# Substitutions in a minibinder against Diabrotica thioredoxin

Target, thioredoxin from Diabrotica: MLIEIENKADLQNRLKEAGDSLVILEFIASWCGPCKMIGPKVEQLAKRFQDILFFRIDVDEFEDISLQYEVTSMPTFVFMQNNETLETLIGANSEKLVQAVNTYYSLSD

Starting binder, 75 residues: SKEELKEFLKEMYTREDALVEKLKEEGASKEERLEARKEFQKDFQKEHGIEMDEEDWEKFMMAALPLRKEIRREQ

Computed backbone of the complex, before any changes:
């Protein structure tokens, strides 16, 4: 399930509401070409794994959040569960993204 | 200089954010707002006599991420 984050309070509320769900934060920007290229794959994964919460975060709108998660390159995917970071993937590698989603989804059951 | 870079970025972010907030109020989609940011940044570069290709601009913006926190604290 793909959710566009509109403000900081929205993100914090949705993280609290996520409970035990696997959460994936996707950090993007308008000037990031690779972010556009991997977008369709992220949408495909979000449709396939409706139990997983994908939060899409624009770093130009949410600088404090991007700095909190130490985003240094884009796209960055932060896998989270129960307010813990499980793994951070950097770059637009569709195969690694799919592998990580399958891995952490299996473990979250 | 670092101070000149921070002033350049401060002006850009301030104007870009104002544009995006107006677009949100007008009901623009997330995709439309992202495209507007991209177009604004190209226009802003031209206003300041800067011409970078998309790859160089990406590198510049990526390197600028840490400075954004400093810029917001000063505002």
């Amino acid at each position: 399930m793909l959710i566009e984050i509109e403000n900081k309070a929205d993100l914090q509320n949705r993280l609290k509401e996520a409970g035990d769900s696997l959460v994936i934060l996707e950090f993007i920007a308008s000037w990031c070409g690779p972010c556009k290229m991997i977008g369709p794959k992220v949408e495909q994964l979000a449709k396939r794994f409706q139990d997983i919460l994908f939060f899409r975060i624009d770093v130009d709108e949410f600088e404090d959040i991007s700095l909190q998660y130490e985003v240094t390159s884009m796209p960055t995917f932060v896998f989270m569960q129960n307010n813990e970071t499980l793994e951070t993937l950097i770059g637009a590698n569709s195969e690694k993204l799919v592998q990580a989603v399958n891995t952490y989804y299996s473990l979250s059951d | 200089s670092k101070e000149e870079l921070k002033e350049f970025l401060k002006e850009m972010y301030t104007r870009e954010d104002a544009l995006v907030e107006k677009l949100k109020e007008e009901g623009a989609s997330k995709e439309e707002r992202l495209e507007a940011r991209k177009e604004f940044q190209k226009d802003f570069q031209k206003e300041h006599g800067i011409e970078m290709d998309e790859e160089d601009w990406e590198k510049f913006m990526m390197a600028a991420l840490p400075l954004r926190k400093e810029i917001r604290r000063e505002q």

The site on the target comprised an acidic patch (Glu4, Glu6, Asp58, Asp60, Glu61, Glu63, Asp64), the segment from Ser30 to Pro34, including Trp31, and a stretch from Ser66 to Met74. All structures and binding outcomes here came from prediction, and none was measured. The starting binder could not be placed confidently on the target.

## Helices 1 and 3

The first mutant carried Arg15→Lys in helix 1, where the arginine had no assignable contacts. Judged against the starting sequence, it conferred improved predicted binding and became the working design. Lys15 made no lasting contact with the target, so the contacts did not explain the gain.

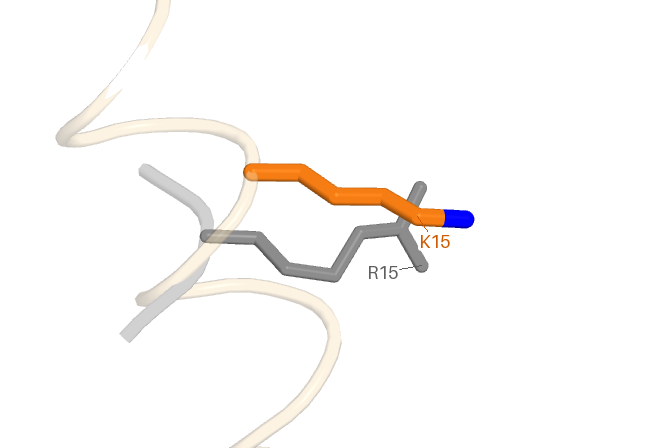
Arg15→Lys, with the old side chain gray and the new orange; target residues, blue in close-ups, are too distant to appear here. Here and below, any dashes link polar atoms that lie close in one sampled model; the text counts only contacts that most of the models share.

Met61→Leu changed a helix 3 residue lying against target Trp31. The variant was predicted to bind about equally and was not kept. Leucine also rested on Trp31, in a shifted pose, suggesting that either hydrophobic side chain could serve in this background.

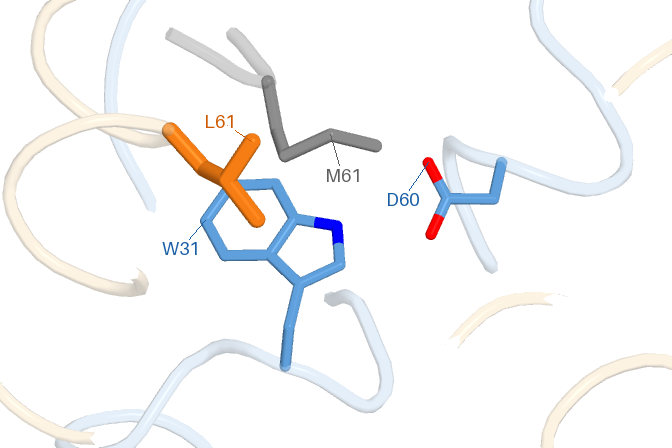
Met61→Leu beside target Trp31 and Asp60.

In Tyr13→Arg/Glu16→Trp/Arg68→Phe, the tyrosine had lacked a steady partner, the glutamate had sat near the like-charged target Asp60, and the arginine had salt-bridged Asp60 and touched target Glu63. With these substitutions, the modelled binder held the target more firmly, and all were carried forward. The pose shifted: Arg13 paired with target Glu63, Trp16 lay against Asp60 and hydrogen-bonded its backbone, and Phe68 made only glancing contact. Better charge matching on helix 1 may have outweighed the lost bridge.

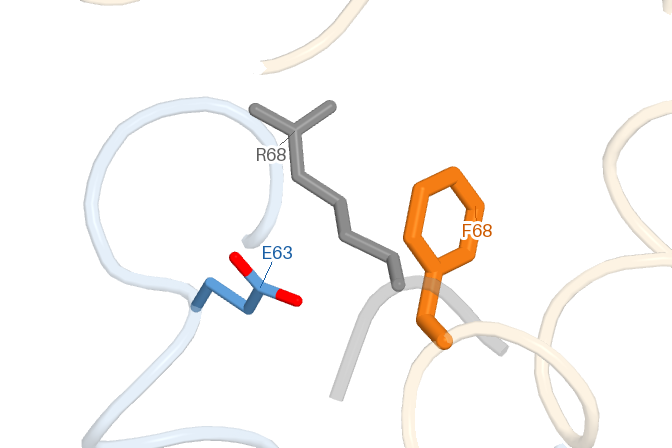
Arg68→Phe near target Glu63, with the old binder overlaid on the new pose.

Arg13→Glu/Arg37→His/Arg72→Tyr replaced arginines that bridged, respectively, target Glu63, Asp60, and both Glu63 and Asp64. Our calculations indicated that this strongly disfavored complex formation. No reliable pose remained, plausibly because so much positive charge had been withdrawn from the acidic patch.

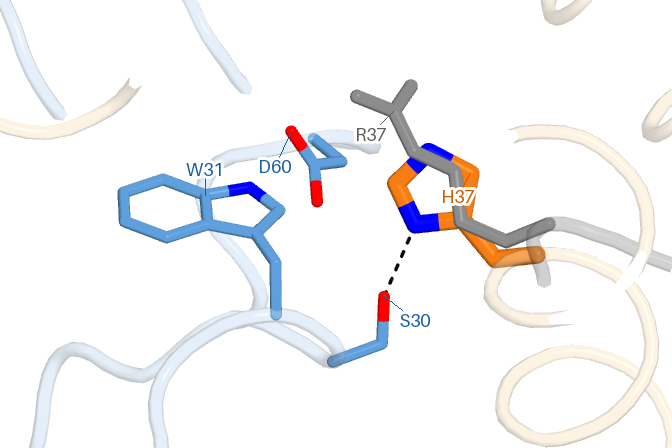
Arg37→His with target Ser30, Trp31 and Asp60.

Phe8→Leu/Asp17→Met/Phe68→Arg altered loosely engaged positions: Phe8 had no steady contact, Asp17 grazed target Asp60, and Phe68 grazed target Glu63 and Leu67. The computed verdict was an improved binder, which became the working design. Met17 settled against target Glu61, the restored Arg68 bridged target Asp60 and Glu63, and Leu8 remained unengaged. Removing an acid and regaining a base probably suited this negative surface, though neither change was tested alone.

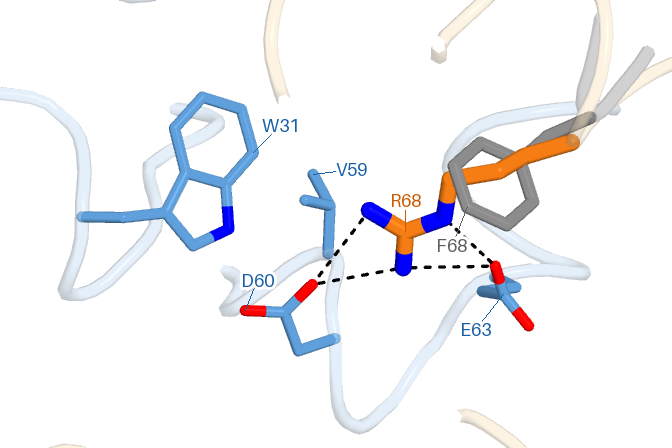
Phe68→Arg among target Trp31, Val59, Asp60 and Glu63.

Met61→Leu was tried again, with the methionine still against target Trp31. Judged against the new working design, it conferred diminished predicted binding. Leucine kept that contact, but binder Lys30 and Arg37 lost their packing against target Asp58 and Ser30. Tolerance for leucine apparently depended on the surrounding sequence.

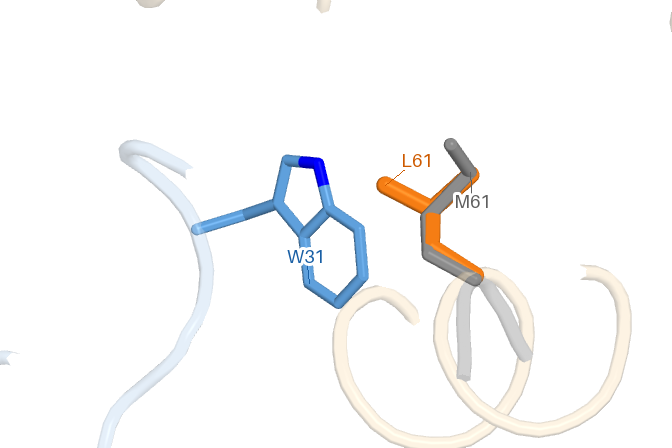
Met61→Leu beside target Trp31.

## Around the acidic patch

In Ala18→Glu/Arg37→Lys/Lys69→Ile, the alanine had no steady partner, and Arg37 had touched target Ser30 and bridged Asp60. Lys69 had hydrogen-bonded the backbone of target Glu70 and Val71. The variant was predicted to bind far worse. Lys37 preserved the bridge and Glu18 found no partner, while Ile69 touched target Thr72 instead. Isoleucine's side chain cannot donate hydrogen bonds, which was one possible cause.

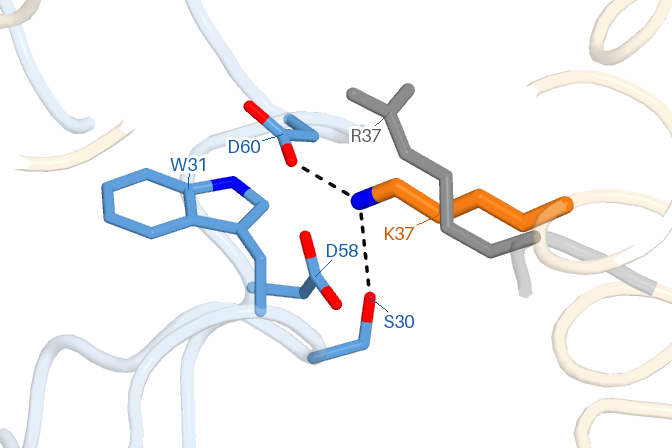
Arg37→Lys with target Ser30, Trp31, Asp58 and Asp60.

Arg13→Tyr/Thr14→Ile/Met61→Leu changed the arginine paired with target Glu63, an unengaged threonine, and the methionine on target Trp31. In the model, the binder held the target about as firmly, and the working design stayed. Tyr13 hydrogen-bonded Glu63, Leu61 remained on Trp31, and binder Trp16 gained contacts with target Trp31 and Asp60, perhaps offsetting the lost salt bridge.

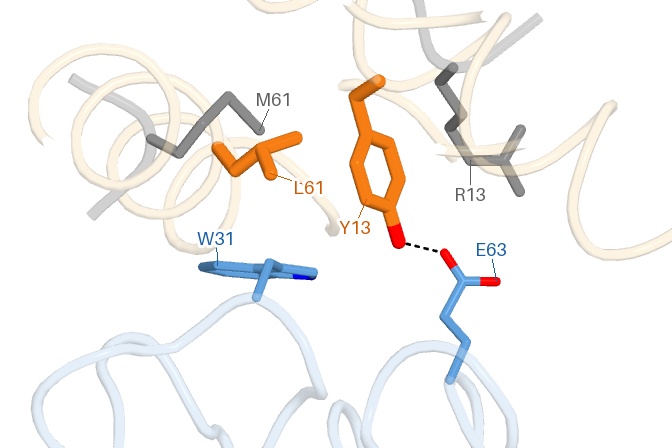
Arg13→Tyr and Met61→Leu with target Glu63 and Trp31, the old binder overlaid on the new pose.

Before Val20→His/Arg33→Asn/Arg73→Met, the valine had touched target Glu61, Arg33 had bridged target Glu6 and Glu61, and Arg73 had leaned on target Leu67. Calculations indicated that the substitutions strongly disfavored the complex. The binder could no longer be placed reliably. Short, neutral asparagine could not have reproduced those bridges, although the other changes may also have contributed.

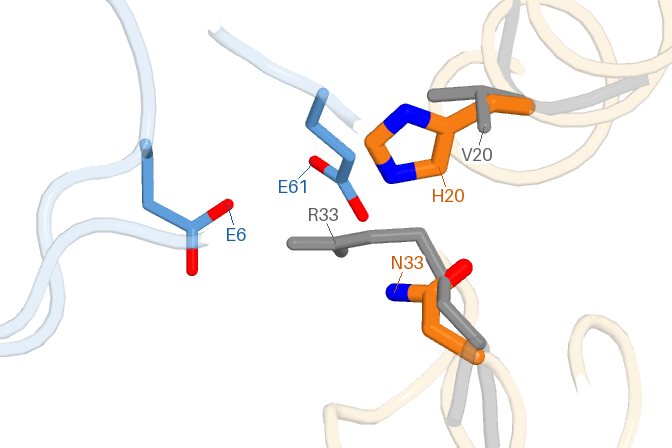
Arg33→Asn and Val20→His near target Glu6 and Glu61, with the mutant overlaid on the earlier pose.

Arg13→Tyr/Trp16→Glu/Met17→Gln replaced the helix 1 residues contacting target Glu63, Asp60 and Glu61, respectively. The predicted verdict was an impaired binder. Gln17 hydrogen-bonded the Asp60 backbone, but Tyr13 only brushed Glu63, and Glu16 returned a negative charge close to Asp60. Repulsion, together with the missing salt bridge, probably outweighed the gains.

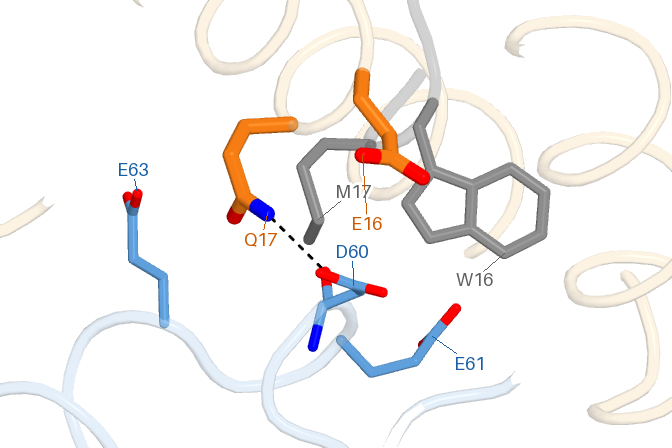
Met17→Gln and Trp16→Glu with target Asp60, Glu61 and Glu63.

Met17→Asn/Val20→Arg/Arg72→His changed the residues of helix 1 resting on target Glu61 and the arginine bridging target Asp64. Against the working design, it conferred greatly diminished predicted binding. Arg20 touched Glu61 without forming a salt bridge, Asn17 only grazed target Glu63, and His72 touched Asp64 without bridging it. Binder Lys24 also lost its bridge to Glu61, suggesting that the placement of positive charge mattered.

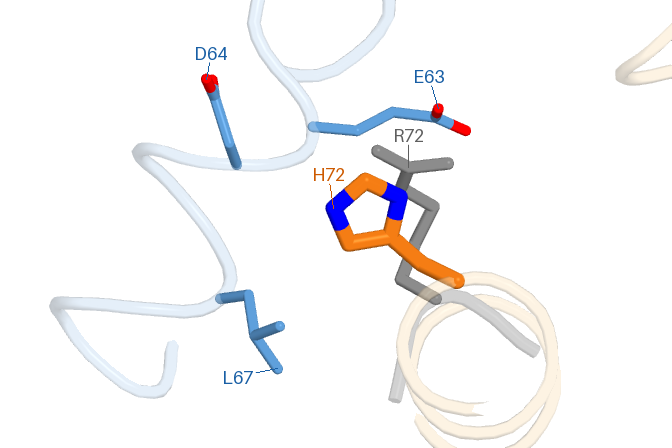
Arg72→His with target Glu63, Asp64 and Leu67.

## The Trp31 region and helix 3

In Val20→Lys/Arg37→Tyr/Met62→Lys, the valine had touched target Glu61, the arginine had bridged target Asp60, and the methionine had nestled against target Trp31, Ser73 and Met74. The variant was expected to bind far worse. No dependable pose emerged. Losing the bridge and placing a charge against largely hydrophobic neighbors were both plausible causes.

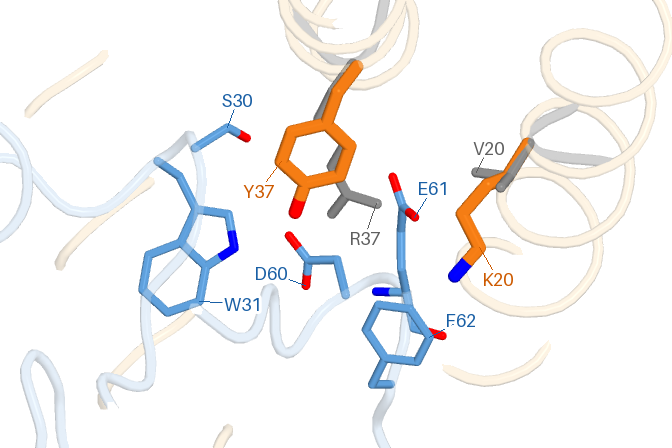
Arg37→Tyr and Val20→Lys near target Ser30, Trp31, Asp60 and Glu61, with the mutant overlaid on the earlier pose.

Gln41→His/Glu58→Tyr/Arg73→Lys followed. Gln41 had skimmed target Ser30 and Trp31, and Arg73 had touched target Leu67. Binder Glu58 had lain against target Trp31 and Cys32 while hydrogen-bonding the Gly33 backbone. With these changes, the binder was modelled to hold the target far less firmly. Its placement became uncertain, possibly because bulky tyrosine fitted poorly where glutamate had met the backbone.

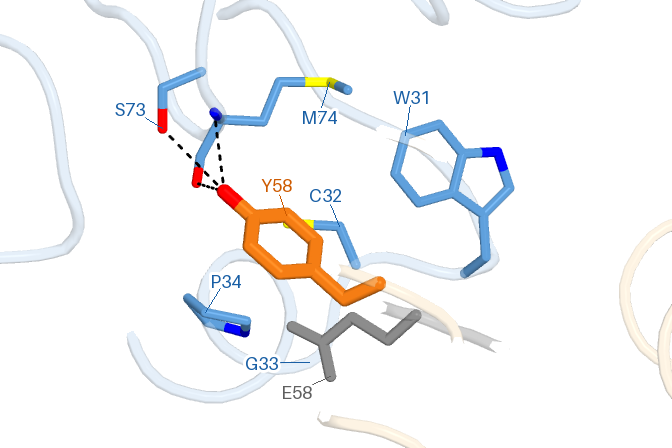
Glu58→Tyr with target Trp31, Cys32, Gly33, Pro34, Ser73 and Met74.

Glu58→Leu changed only that glutamate, the partner of target Trp31, Cys32 and Gly33. Our calculations indicated that it strongly disfavored complex formation. The binder adopted a different pose, with Leu58 against target Gln99 and Asn102. Leucine's side chain cannot accept a hydrogen bond, so the glutamate's link to Gly33 had probably helped anchor the binder.

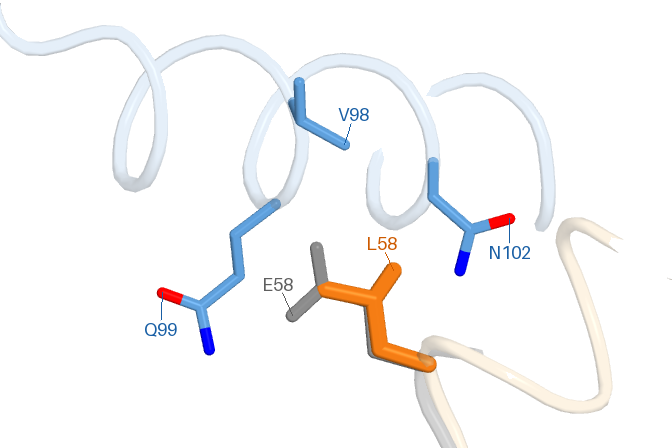
Glu58→Leu with target Val98, Gln99 and Asn102, the old binder overlaid on the new pose.

Asp56→Glu lengthened a helix 3 side chain that had no persistent target contact. The computed verdict was an equivalent binder, and it was not retained. Glu56 was likewise unengaged and carried the same charge, which probably explained the indifference.

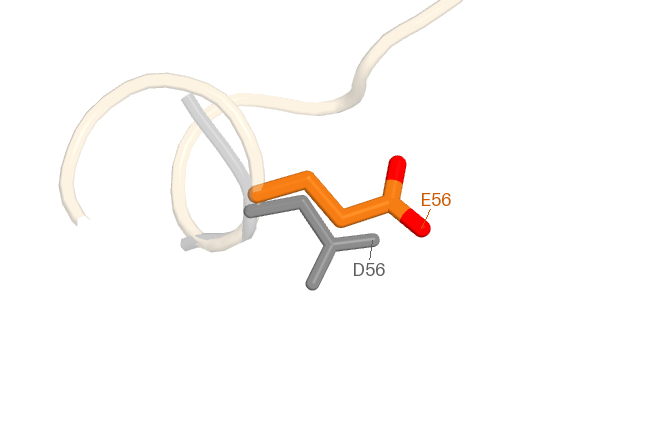
Asp56→Glu, with no target residue near enough to show.

## Charged residues across the interface

Lys30→Glu/Arg37→Glu/Glu58→Lys reversed three charges. Lys30 had bridged target Asp58 and Glu61, Arg37 had bridged target Asp60, and binder Glu58 had bonded to target Gly33. Judged against the working design, predicted binding was greatly diminished. No credible pose survived, consistent with acids facing acids and with loss of the backbone anchor.

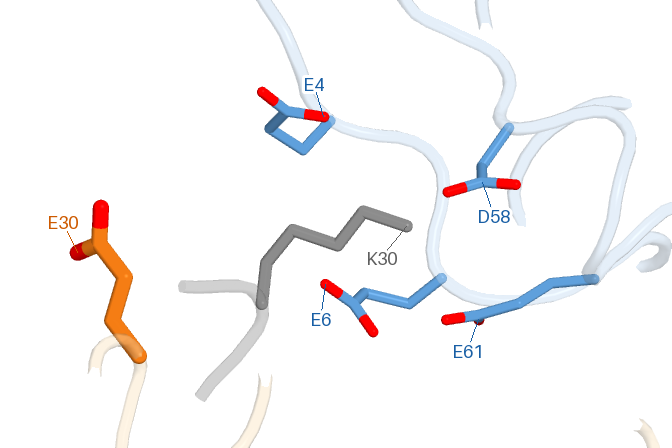
Lys30→Glu near target Glu4, Glu6, Asp58 and Glu61, with the mutant overlaid on the earlier pose.

Val20→Gly/Arg33→Gln/Arg68→Leu replaced the valine on target Glu61, the arginine bridging target Glu6 and Glu61, and the arginine bridging target Asp60 and Glu63. The variant was predicted to bind far worse and had no well-defined pose. Lost charge pairing was a likely cause, but an earlier design had improved without Arg68, so its removal alone might not account for the drop.

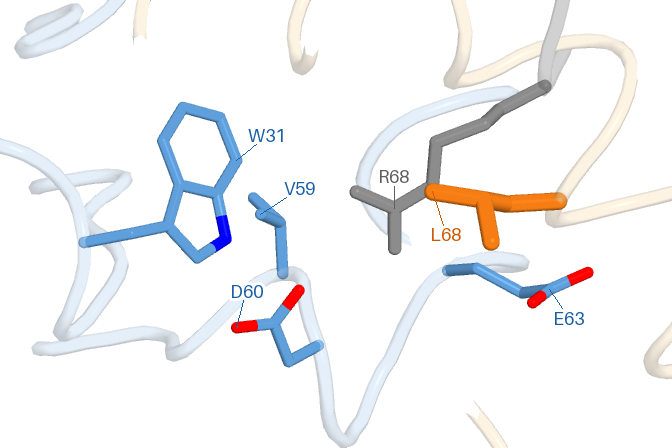
Arg68→Leu among target Trp31, Val59, Asp60 and Glu63.

In Arg13→Leu/Gln41→Ile/Lys69→Asp, the arginine had paired with target Glu63, the glutamine had brushed target Ser30 and Trp31, and the lysine had bonded to the backbone of target Glu70 and Val71. The modelled binder held the target less firmly. In a shifted pose, Leu13 and Ile41 had no steady partners, and Asp69 scarcely reached target Leu67. Like isoleucine earlier, aspartate probably could not replace lysine as a hydrogen-bond donor.

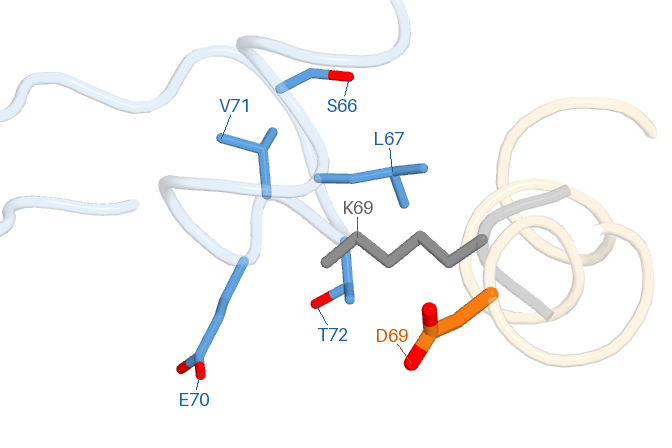
Lys69→Asp with target Ser66, Leu67, Glu70, Val71 and Thr72.

## The whole interface

The best design carried Phe8→Leu/Tyr13→Arg/Arg15→Lys/Glu16→Trp/Asp17→Met. It had a confidently modelled interface and was predicted to bind far better than the start.

Its sequence: SKEELKELLKEMRTKWMALVEKLKEEGASKEERLEARKEFQKDFQKEHGIEMDEEDWEKFMMAALPLRKEIRREQ

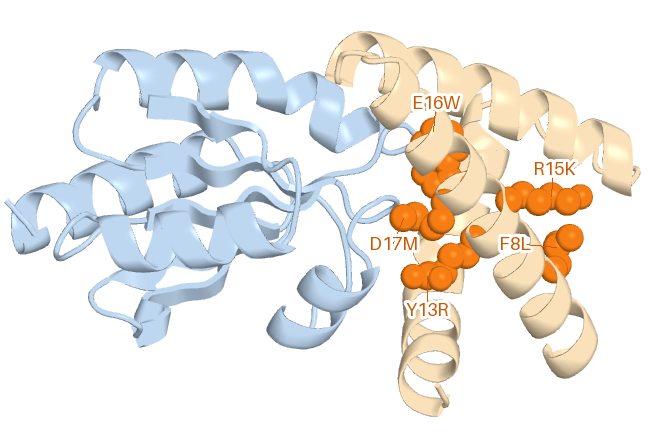
The final complex, with the target pale blue, the binder pale orange, and side chains that differ from the start as orange spheres.

The predictions favored long, basic side chains facing the target's acidic patch: binder Arg13, Lys24, Lys30, Arg33, Arg37, Arg68 and Arg72. Between them, uncharged Trp16, Met17 and Val20 lay against target Asp60 and Glu61. On helix 3, the favored arrangement had Glu58 bonding to the backbone of target Gly33, and Lys69 to that of target Glu70 and Val71. Hydrophobic binder residues Met61, Met62 and Leu65 covered the surface around target Trp31 and Met74.

The models argued against acids facing the acidic patch, removing several salt bridges together, or putting a charge at binder position 62. Most of these preferences were inferred from combined substitutions. Single substitutions supported keeping binder Glu58, preferring methionine to leucine at position 61 in the best design, and choosing lysine over arginine at position 15, for reasons the contacts did not reveal.